The starting design was an antibody Fv set against elongation factor 1-beta from Candidatus Micrarchaeota (possibly one domain of it). Its heavy chain lay over loops and a helix, and its light chain mainly against strands. All structures were modelled, and every change in binding described here was calculated, never measured.

Target: MSDEYNVAAQVKIYVDDPASLPSVKAGIEKVTKVQKFWEEDLGFGIKVLKANLLLKDSEGGMDKIEQNIREVKGVSEFEVESVTRLV

Starting design: VH: EVQLVESGGGLVQPGGSLRLSCAASGFTFSDYGIHWVRKAPGKGLEWVARIDPEYGSTRYADSVKGRFTISADTSKNTAYLQMNSLRAEDTAVYYCSRFRIRGGSYDEYWGQGTLVTVSS VL: DIQMTQSPSSLSASVGDRVTITCRASQDFEIFVAWYQEKPGKAPKLLIYSSSKLQSGVPSRFSGSRSGTDFTLTISSLQPEDFATYYCQQYIYGYMTFGQGTKVEIK

The two are predicted to dock like this:
Amino acid sequence: MSDEYNVAAQVKIYVDDPASLPSVKAGIEKVTKVQKFWEEDLGFGIKVLKANLLLKDSEGGMDKIEQNIREVKGVSEFEVESVTRLV
Amino acid sequence: EVQLVESGGGLVQPGGSLRLSCAASGFTFSDYGIHWVRKAPGKGLEWVARIDPEYGSTRYADSVKGRFTISADTSKNTAYLQMNSLRAEDTAVYYCSRFRIRGGSYDEYWGQGTLVTVSS
Amino acid sequence: DIQMTQSPSSLSASVGDRVTITCRASQDFEIFVAWYQEKPGKAPKLLIYSSSKLQSGVPSRFSGSRSGTDFTLTISSLQPEDFATYYCQQYIYGYMTFGQGTKVEIK
Repeated sequence: MSDEYNVAAQVKIYVDDPASLPSVKAGIEKVTKVQKFWEEDLGFGIKVLKANLLLKDSEGGMDKIEQNIREVKGVSEFEVESVTRLV
Repeated sequence: EVQLVESGGGLVQPGGSLRLSCAASGFTFSDYGIHWVRKAPGKGLEWVARIDPEYGSTRYADSVKGRFTISADTSKNTAYLQMNSLRAEDTAVYYCSRFRIRGGSYDEYWGQGTLVTVSS
Repeated sequence: DIQMTQSPSSLSASVGDRVTITCRASQDFEIFVAWYQEKPGKAPKLLIYSSSKLQSGVPSRFSGSRSGTDFTLTISSLQPEDFATYYCQQYIYGYMTFGQGTKVEIK
């Protein structure tokens, strides 16, 4: 099994409270490799957290990471926008 | 057993004040948002306010902003709604609810409510 | 503003009838819509979450659906205990918004 990151995923992360964003980011970084975070404006002053994640197929891939992220305190929902295998 | 018990309702004159309490037990208080939701006679449910007991952040409906203050005391597992400058339209049963969305699912529980009557 | 516009405000129905209640959200937020049942003197009861998912312990005659910002609650065969007021509700970033409610009354 390769130990290299070979999958990239762009994800959308809904949080309970924007005040928890620093804590949520830290929690996600503990359970997955994050290439970057950014915020997208949904309108009405509401922003969603987005991330590019780097994953390893050898460690259960997207299913494992989705489970771990949903358990991060302050995460209300998690959506996968795209998944790309890295060459 | 999860419990939420509202108290502090009563009869008050317009311009008066009341403080509602929501005493919680049977769950980790700081893991949930605490909400006040009211039901006025002949009207539907209206969200009033929210507090996150861990981070202390608050939110208010426009109808109560500047008049109501939500707070929490985590050492007593209790949330409060301080209601000032009360108006007749604030007459309602006030429910306290603990609430979060976890993994897409609603994790929620409601108290039985306390009646506030604002009348001259 | 985040708003939920619910219709009808009331309806009359008989036991066994199919009942449909609709709600329109002011914004196209994908999935944070729920349906609640309220009976006099009791706290609201969650029926449907995530627009179409049935809450545990809720009878299968209740269903929810979504088309864009339009949401529907359906009771396939109305039972005596279903005479109540129903609300759609949206929750996002700590803001909880209810529809105006639909009172389902015995015909």

Binder residues carry the prefix H: or L: and are numbered sequentially along each chain; unprefixed residues belong to the target. H:Arg50 and H:Arg59 formed salt bridges with Asp17, while H:Asp31 and H:Glu54 paired with Lys73. CDR-L1 and CDR-L3 covered a hydrophobic patch around Tyr14, Leu42 and Ile46. Each mutant was compared with the parent sequence, the best design up to that point.

The mutant combining L:p.Phe29Ile, L:p.Glu30Lys and L:p.Tyr93Gly was a poorer predicted binder. It had no reliable pose, so its contacts were unknown. In the parent, L:Phe29 had rested on Leu42 and Ile46, and L:Tyr93 on Val15, Pro18, Ile46 and Lys47. Losing both rings may have outweighed any benefit of a positive charge near Glu79.

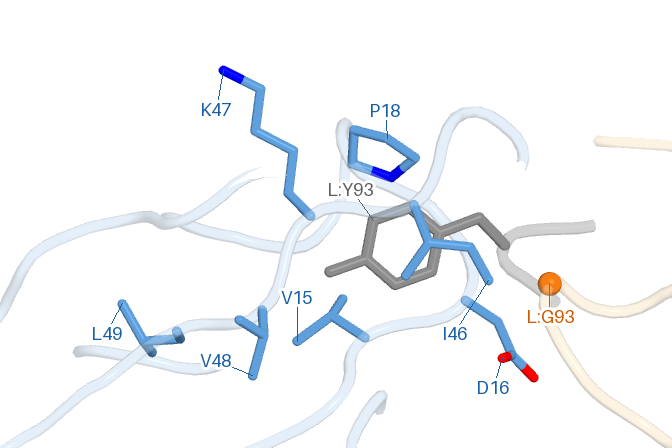
L:p.Tyr93Gly near Val15, Pro18, Ile46 and Lys47, with the old side chain gray, the new residue orange and target residues blue. Only one of the repeated predictions is pictured each time, with dashes for its possible hydrogen bonds; some don't hold up in repeat predictions, and the text doesn't count them.

Together, H:p.Arg59Lys, L:p.Phe32Leu and L:p.Gly94Leu were predicted to destabilize the complex greatly. No dependable pose emerged. The mutations altered a salt-bridge partner of Asp17, a ring against Tyr14 and Glu77, and a glycine hydrogen-bonded to the Asp16 backbone, where leucine may not have fitted.

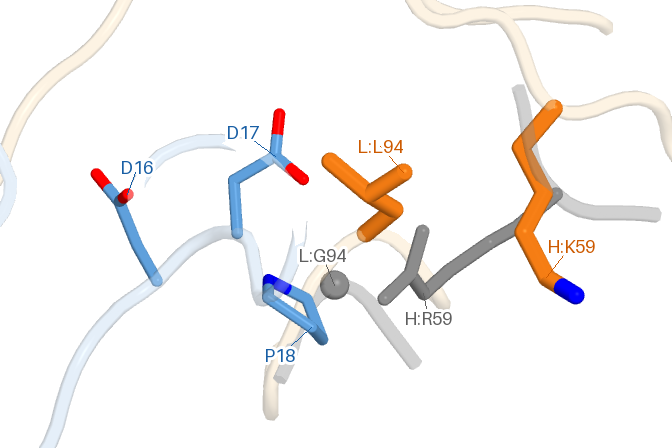
L:p.Gly94Leu and H:p.Arg59Lys with Asp16, Asp17 and Pro18.

L:p.Glu30Ala, L:p.Ile31Asn and L:p.Ser52Asp were expected to enhance affinity, and this mutant became the parent sequence. Alanine removed a negative charge from beside Glu79, plausibly easing repulsion, though it was not tested alone. L:Asn31 gave up the isoleucine's contact with Glu77, and L:52 made no lasting contact before or after.

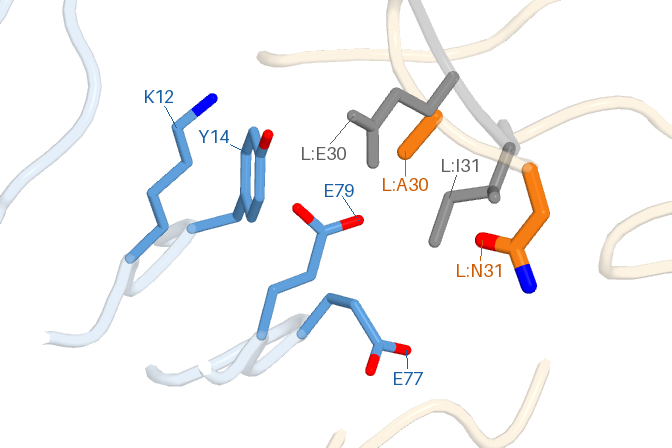
L:p.Glu30Ala and L:p.Ile31Asn with Lys12, Tyr14, Glu77 and Glu79.

With H:p.Arg50Tyr, H:p.Gly103His and L:p.Ile92Tyr, the design was a much poorer predicted binder. Its placement was uncertain. Tyrosine could not reproduce the H:Arg50 salt bridge to Asp17. The other new rings may have crowded the backbone hydrogen bond between H:Gly103 and Arg70, or the site of L:Ile92 against Tyr14 and Ile46.

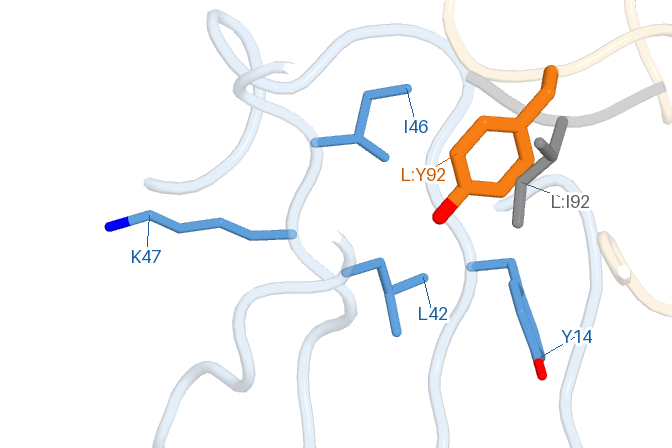
L:p.Ile92Tyr with Tyr14, Leu42, Ile46 and Lys47.

H:p.Arg50Asn, L:p.Gln27Trp and L:p.Tyr95His were expected to reduce affinity sharply. Again the pose was unresolved. L:Gln27 had lain against Phe44, and L:Tyr95 had lacked a stable contact. Both mutants that removed H:Arg50 fared badly, suggesting that its charge mattered beside Asp17, although each carried other mutations.

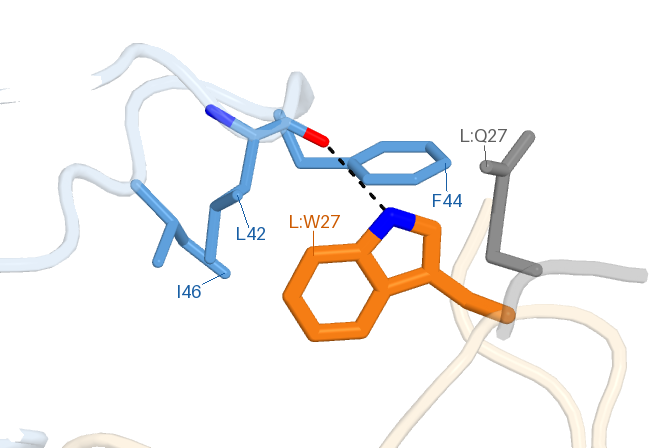
L:p.Gln27Trp with Leu42, Phe44 and Ile46.

The single mutation H:p.Ile101Thr was predicted to stabilize the complex and was carried forward. In CDR-H3, the isoleucine had leaned on Ser76; threonine instead met Lys73 and hydrogen-bonded backbone to backbone with Gly74. H:Arg50 gained a salt bridge to Asp16, and H:Asp52 exchanged its closeness to the like-charged Asp17 for a salt bridge with Lys73. A smaller, polar residue apparently suited this loop.

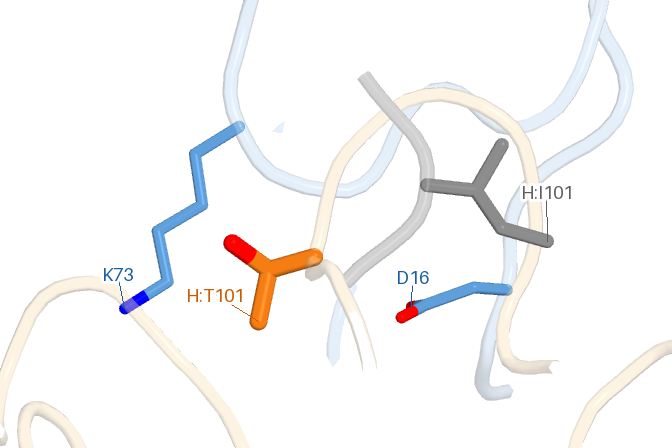
H:p.Ile101Thr with Asp16 and Lys73, the old binder overlaid on the new pose.

H:p.Ser105Arg alone gave a poorer predicted binder. Serine had only grazed Asp16, and arginine found no lasting partner. The binder shifted, breaking both newly gained salt bridges and returning H:Asp52 to Asp17, which probably explained the decline.

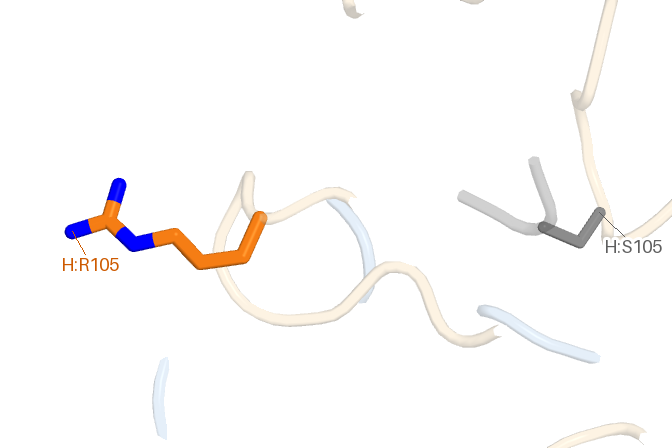
H:p.Ser105Arg, the old binder overlaid on the new pose, with no target residue near enough to draw.

Combining H:p.Ser105Arg with L:p.Phe29Ile and L:p.Tyr93Phe was expected to reduce affinity. Here the arginine reached Glu71, and L:Phe93 spread over more of the hydrophobic patch, including Tyr14 and Leu42. However, L:Ile29 lost the ring's contact with Ile46, and the pose shifted at the expense of the same two salt bridges.

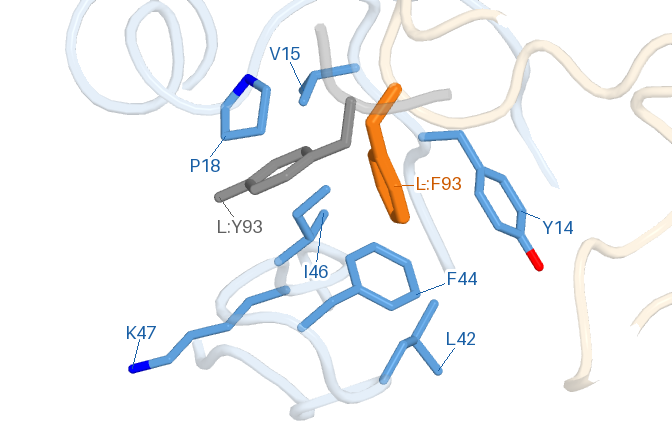
L:p.Tyr93Phe with Tyr14, Val15, Pro18, Leu42 and Ile46.

H:p.Arg100Asn, H:p.Ser105Arg and L:p.Tyr93Asn left predicted affinity about unchanged, and the parent was kept. Neither heavy-chain substitution contacted the target steadily. L:Asn93 remained against Pro18 and Ile46 and hydrogen-bonded to the backbones of Val15 and Lys47, perhaps compensating for the missing ring.

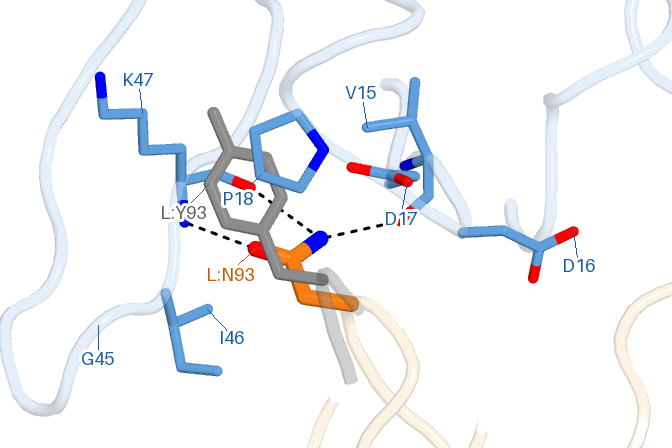
L:p.Tyr93Asn with Val15, Pro18, Ile46 and Lys47.

The mutant carrying H:p.Gly33Phe, H:p.Ser105Arg and L:p.Phe32Ala was a better predicted binder and became the parent sequence. In CDR-H1, phenylalanine lay against Asp16 and Asp17, where glycine had contributed no contact. H:Arg105 paired with Glu71, while L:Ala32 relinquished Tyr14 and Ser76 and only brushed Glu77. The pose moved and again lost the two salt bridges, but the new ring may have made this arrangement worthwhile. The arginine's value thus seemed to depend on its context.

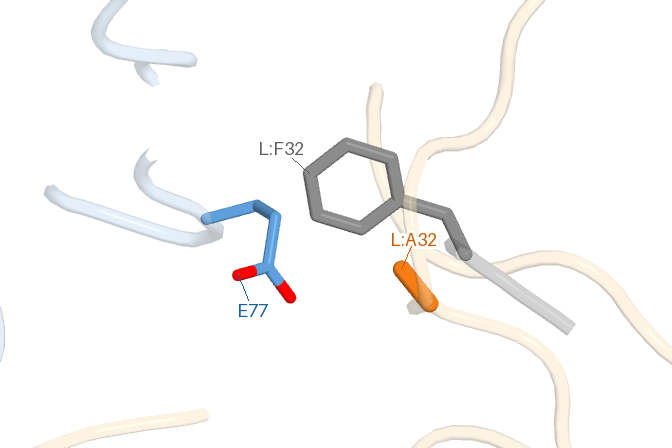
L:p.Phe32Ala with Glu77, the old binder overlaid on the new pose.

H:p.Phe33Pro was predicted to destabilize the complex. Proline kept neither of the ring's contacts with Asp16 and Asp17, and a new salt bridge from H:Arg50 to Asp17 did not make up the difference. This single mutation supported a role for a side chain long enough to reach that loop.

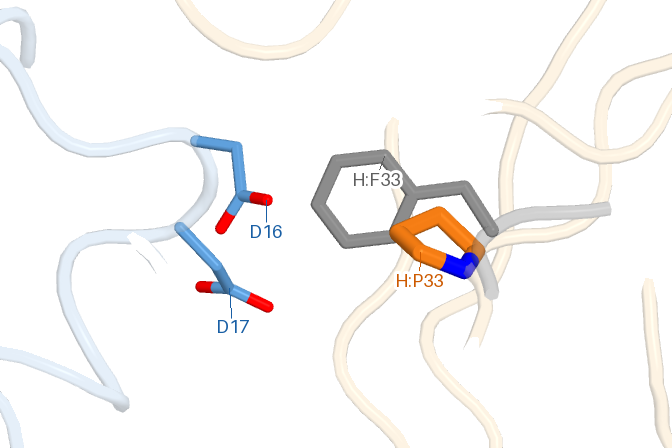
H:p.Phe33Pro with Asp16 and Asp17.

A large reduction in affinity was expected from H:p.Tyr55Ile. The CDR-H2 tyrosine had covered Ala19 and Ser20 in a helix, whereas isoleucine reached only Ala19. H:Arg100 also lost a salt bridge with Asp16. A broad ring seemed to suit these small residues, though the contacts only partly explained so large an effect.

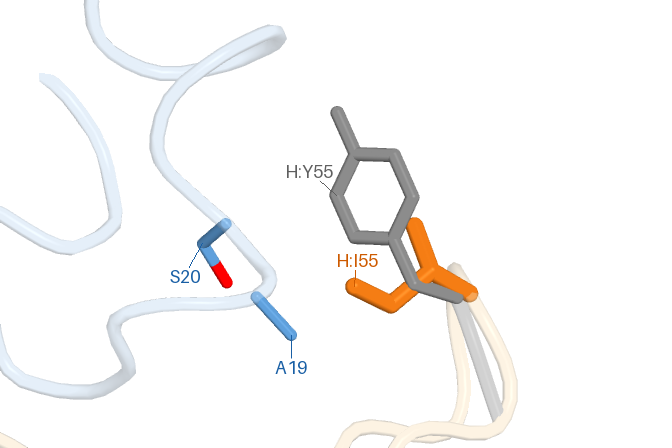
H:p.Tyr55Ile with Ala19 and Ser20, the old binder overlaid on the new pose.

H:p.Asp52Asn, H:p.Glu108Asp, L:p.Ala30Leu and L:p.Tyr95Phe were together predicted to stabilize the complex, and all were carried forward. H:Asn52 replaced a like-charge encounter with a hydrogen bond to Asp17. L:Leu30 added Tyr14 to the alanine's contacts with Glu77 and Glu79, and L:Phe95 newly reached Ile46. H:108 stayed off the interface. Less repulsion and more hydrophobic contact could both have contributed.

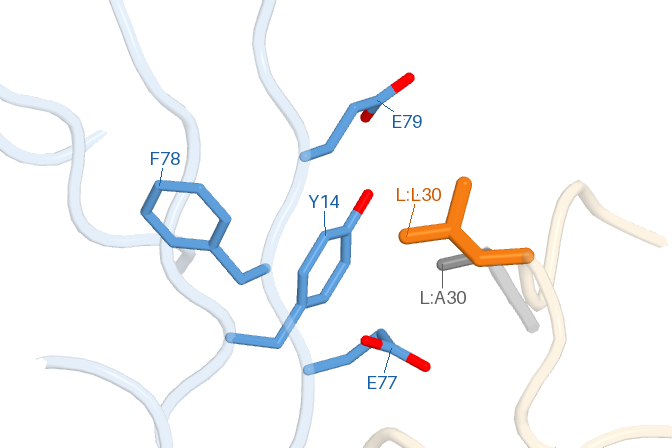
L:p.Ala30Leu with Tyr14, Glu77, Phe78 and Glu79.

With H:p.Phe33Leu, L:p.Leu30Ala, L:p.Tyr93Phe and L:p.Phe95Tyr, expected affinity was much the same, so the parent stayed. H:Leu33 held Asp16 but not Asp17, L:Ala30 lost Tyr14, and L:Tyr95 scarcely met Ile46. L:Phe93 added Leu42, possibly offsetting these losses. Since two of the preceding mutations had been reversed without clear cost, H:Asn52 looked a likelier source of that gain.

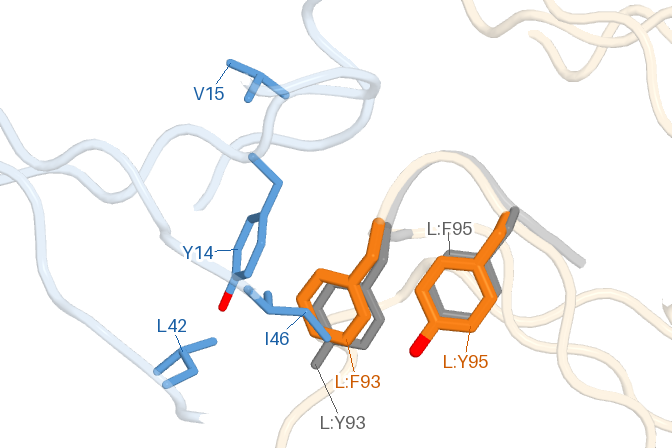
L:p.Tyr93Phe and L:p.Phe95Tyr with Tyr14, Val15, Leu42 and Ile46.

H:p.Gly103Asn, H:p.Gly104Ala and L:p.Leu30Val produced a far poorer predicted binder. The new CDR-H3 side chains touched Glu71 and Arg70, but the H:103 backbone hydrogen bond to Arg70 disappeared, as did the contacts of H:Arg102 and H:Arg105 with Glu71. L:Val30 lost all three of the leucine's partners. The glycines may have allowed a loop shape that larger residues could not adopt.

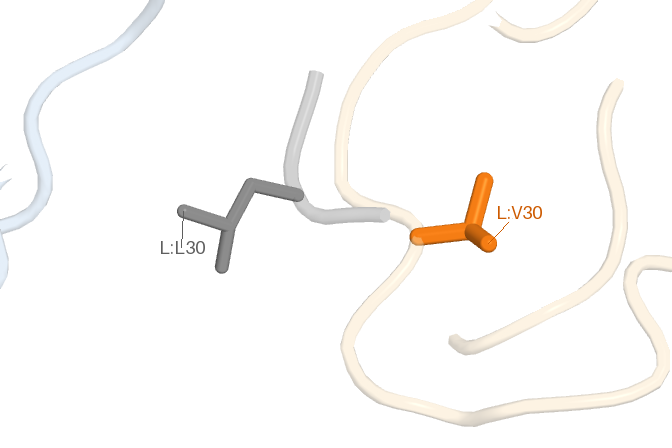
L:p.Leu30Val, the old binder overlaid on the new pose, with no target residue near enough to draw.

On its own, L:p.Tyr93Asn was expected to reduce affinity. Asparagine retained Ile46 and hydrogen-bonded to the Lys47 backbone, but lost Tyr14. The hydrogen bonds from L:Ile92 to Ser76 and from H:Arg50 to Asp16 also went. The earlier neutral mutant with this mutation had a different parent and two other changes; here the ring appeared to be worth more than the polar contact.

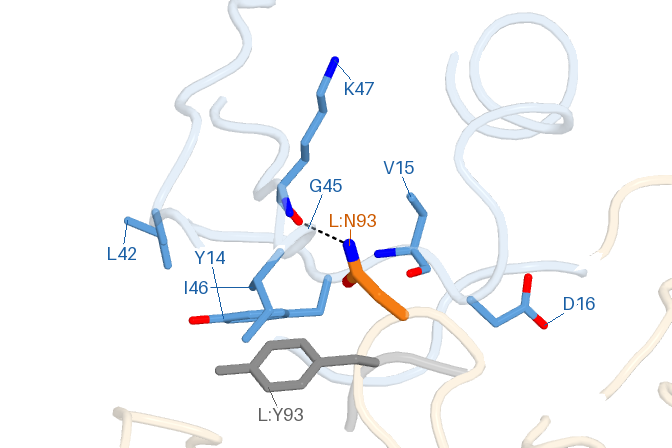
L:p.Tyr93Asn with Tyr14, Ile46 and Lys47.

H:p.Asp31Asn, L:p.Ala32Leu and L:p.Tyr93Arg were predicted to destabilize the complex severely. The H:31 salt bridge with Lys73 became a hydrogen bond, and L:Arg93 kept Ile46 but lost Tyr14. L:Leu32 pressed on Glu77, while L:Ile92 lost both Glu77 and Ser76. Weaker charge pairing, a charge on the hydrophobic patch and crowding were all possible causes.

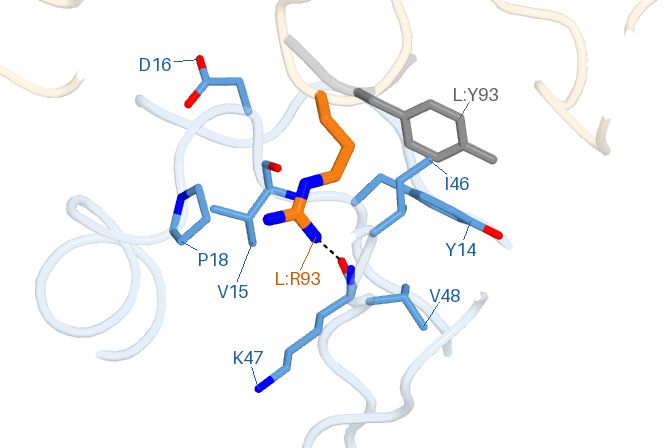
L:p.Tyr93Arg with Tyr14, Val15, Ile46 and Lys47.

The best design overall was a far better predicted binder than the start, with a confidently modelled interface. It carried H:p.Gly33Phe, H:p.Asp52Asn, H:p.Ile101Thr, H:p.Ser105Arg, H:p.Glu108Asp, L:p.Glu30Leu, L:p.Ile31Asn, L:p.Phe32Ala, L:p.Ser52Asp and L:p.Tyr95Phe.

Final design: VH: EVQLVESGGGLVQPGGSLRLSCAASGFTFSDYFIHWVRKAPGKGLEWVARINPEYGSTRYADSVKGRFTISADTSKNTAYLQMNSLRAEDTAVYYCSRFRTRGGRYDDYWGQGTLVTVSS VL: DIQMTQSPSSLSASVGDRVTITCRASQDFLNAVAWYQEKPGKAPKLLIYSSDKLQSGVPSRFSGSRSGTDFTLTISSLQPEDFATYYCQQYIYGFMTFGQGTKVEIK

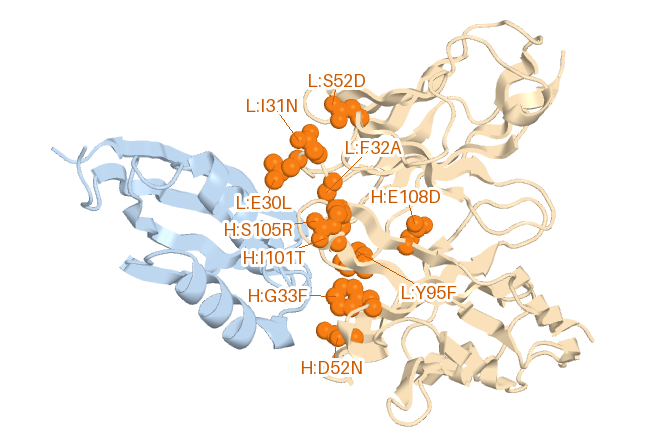
The whole final complex, with the target pale blue, the binder pale orange and side chains differing from the start as orange spheres.

The predictions favored matching the target's charges. Lys73 was paired with acids at H:31 and H:54, Glu71 was held by arginines at H:102 and H:105, and Asp16 by arginines at H:50 and H:100. Neutral residues were preferred at H:52 beside Asp17 and at L:30 beside Glu79. Most of this evidence came from combined mutations, and H:Arg105 was unfavorable when introduced alone.

Single mutations gave the clearest support for tyrosine at H:55 over Ala19 and Ser20, a ring at L:93 against Tyr14 and Ile46, a sizeable hydrophobic residue at H:33 over Asp16, and threonine over isoleucine at H:101. Less directly, the predictions favored keeping L:Ile92, a small residue at L:32, and glycines at H:103, H:104 and L:94. They argued against placing acids beside the target's acids, stripping rings from H:55 or L:93, and adding bulk where the two backbones met.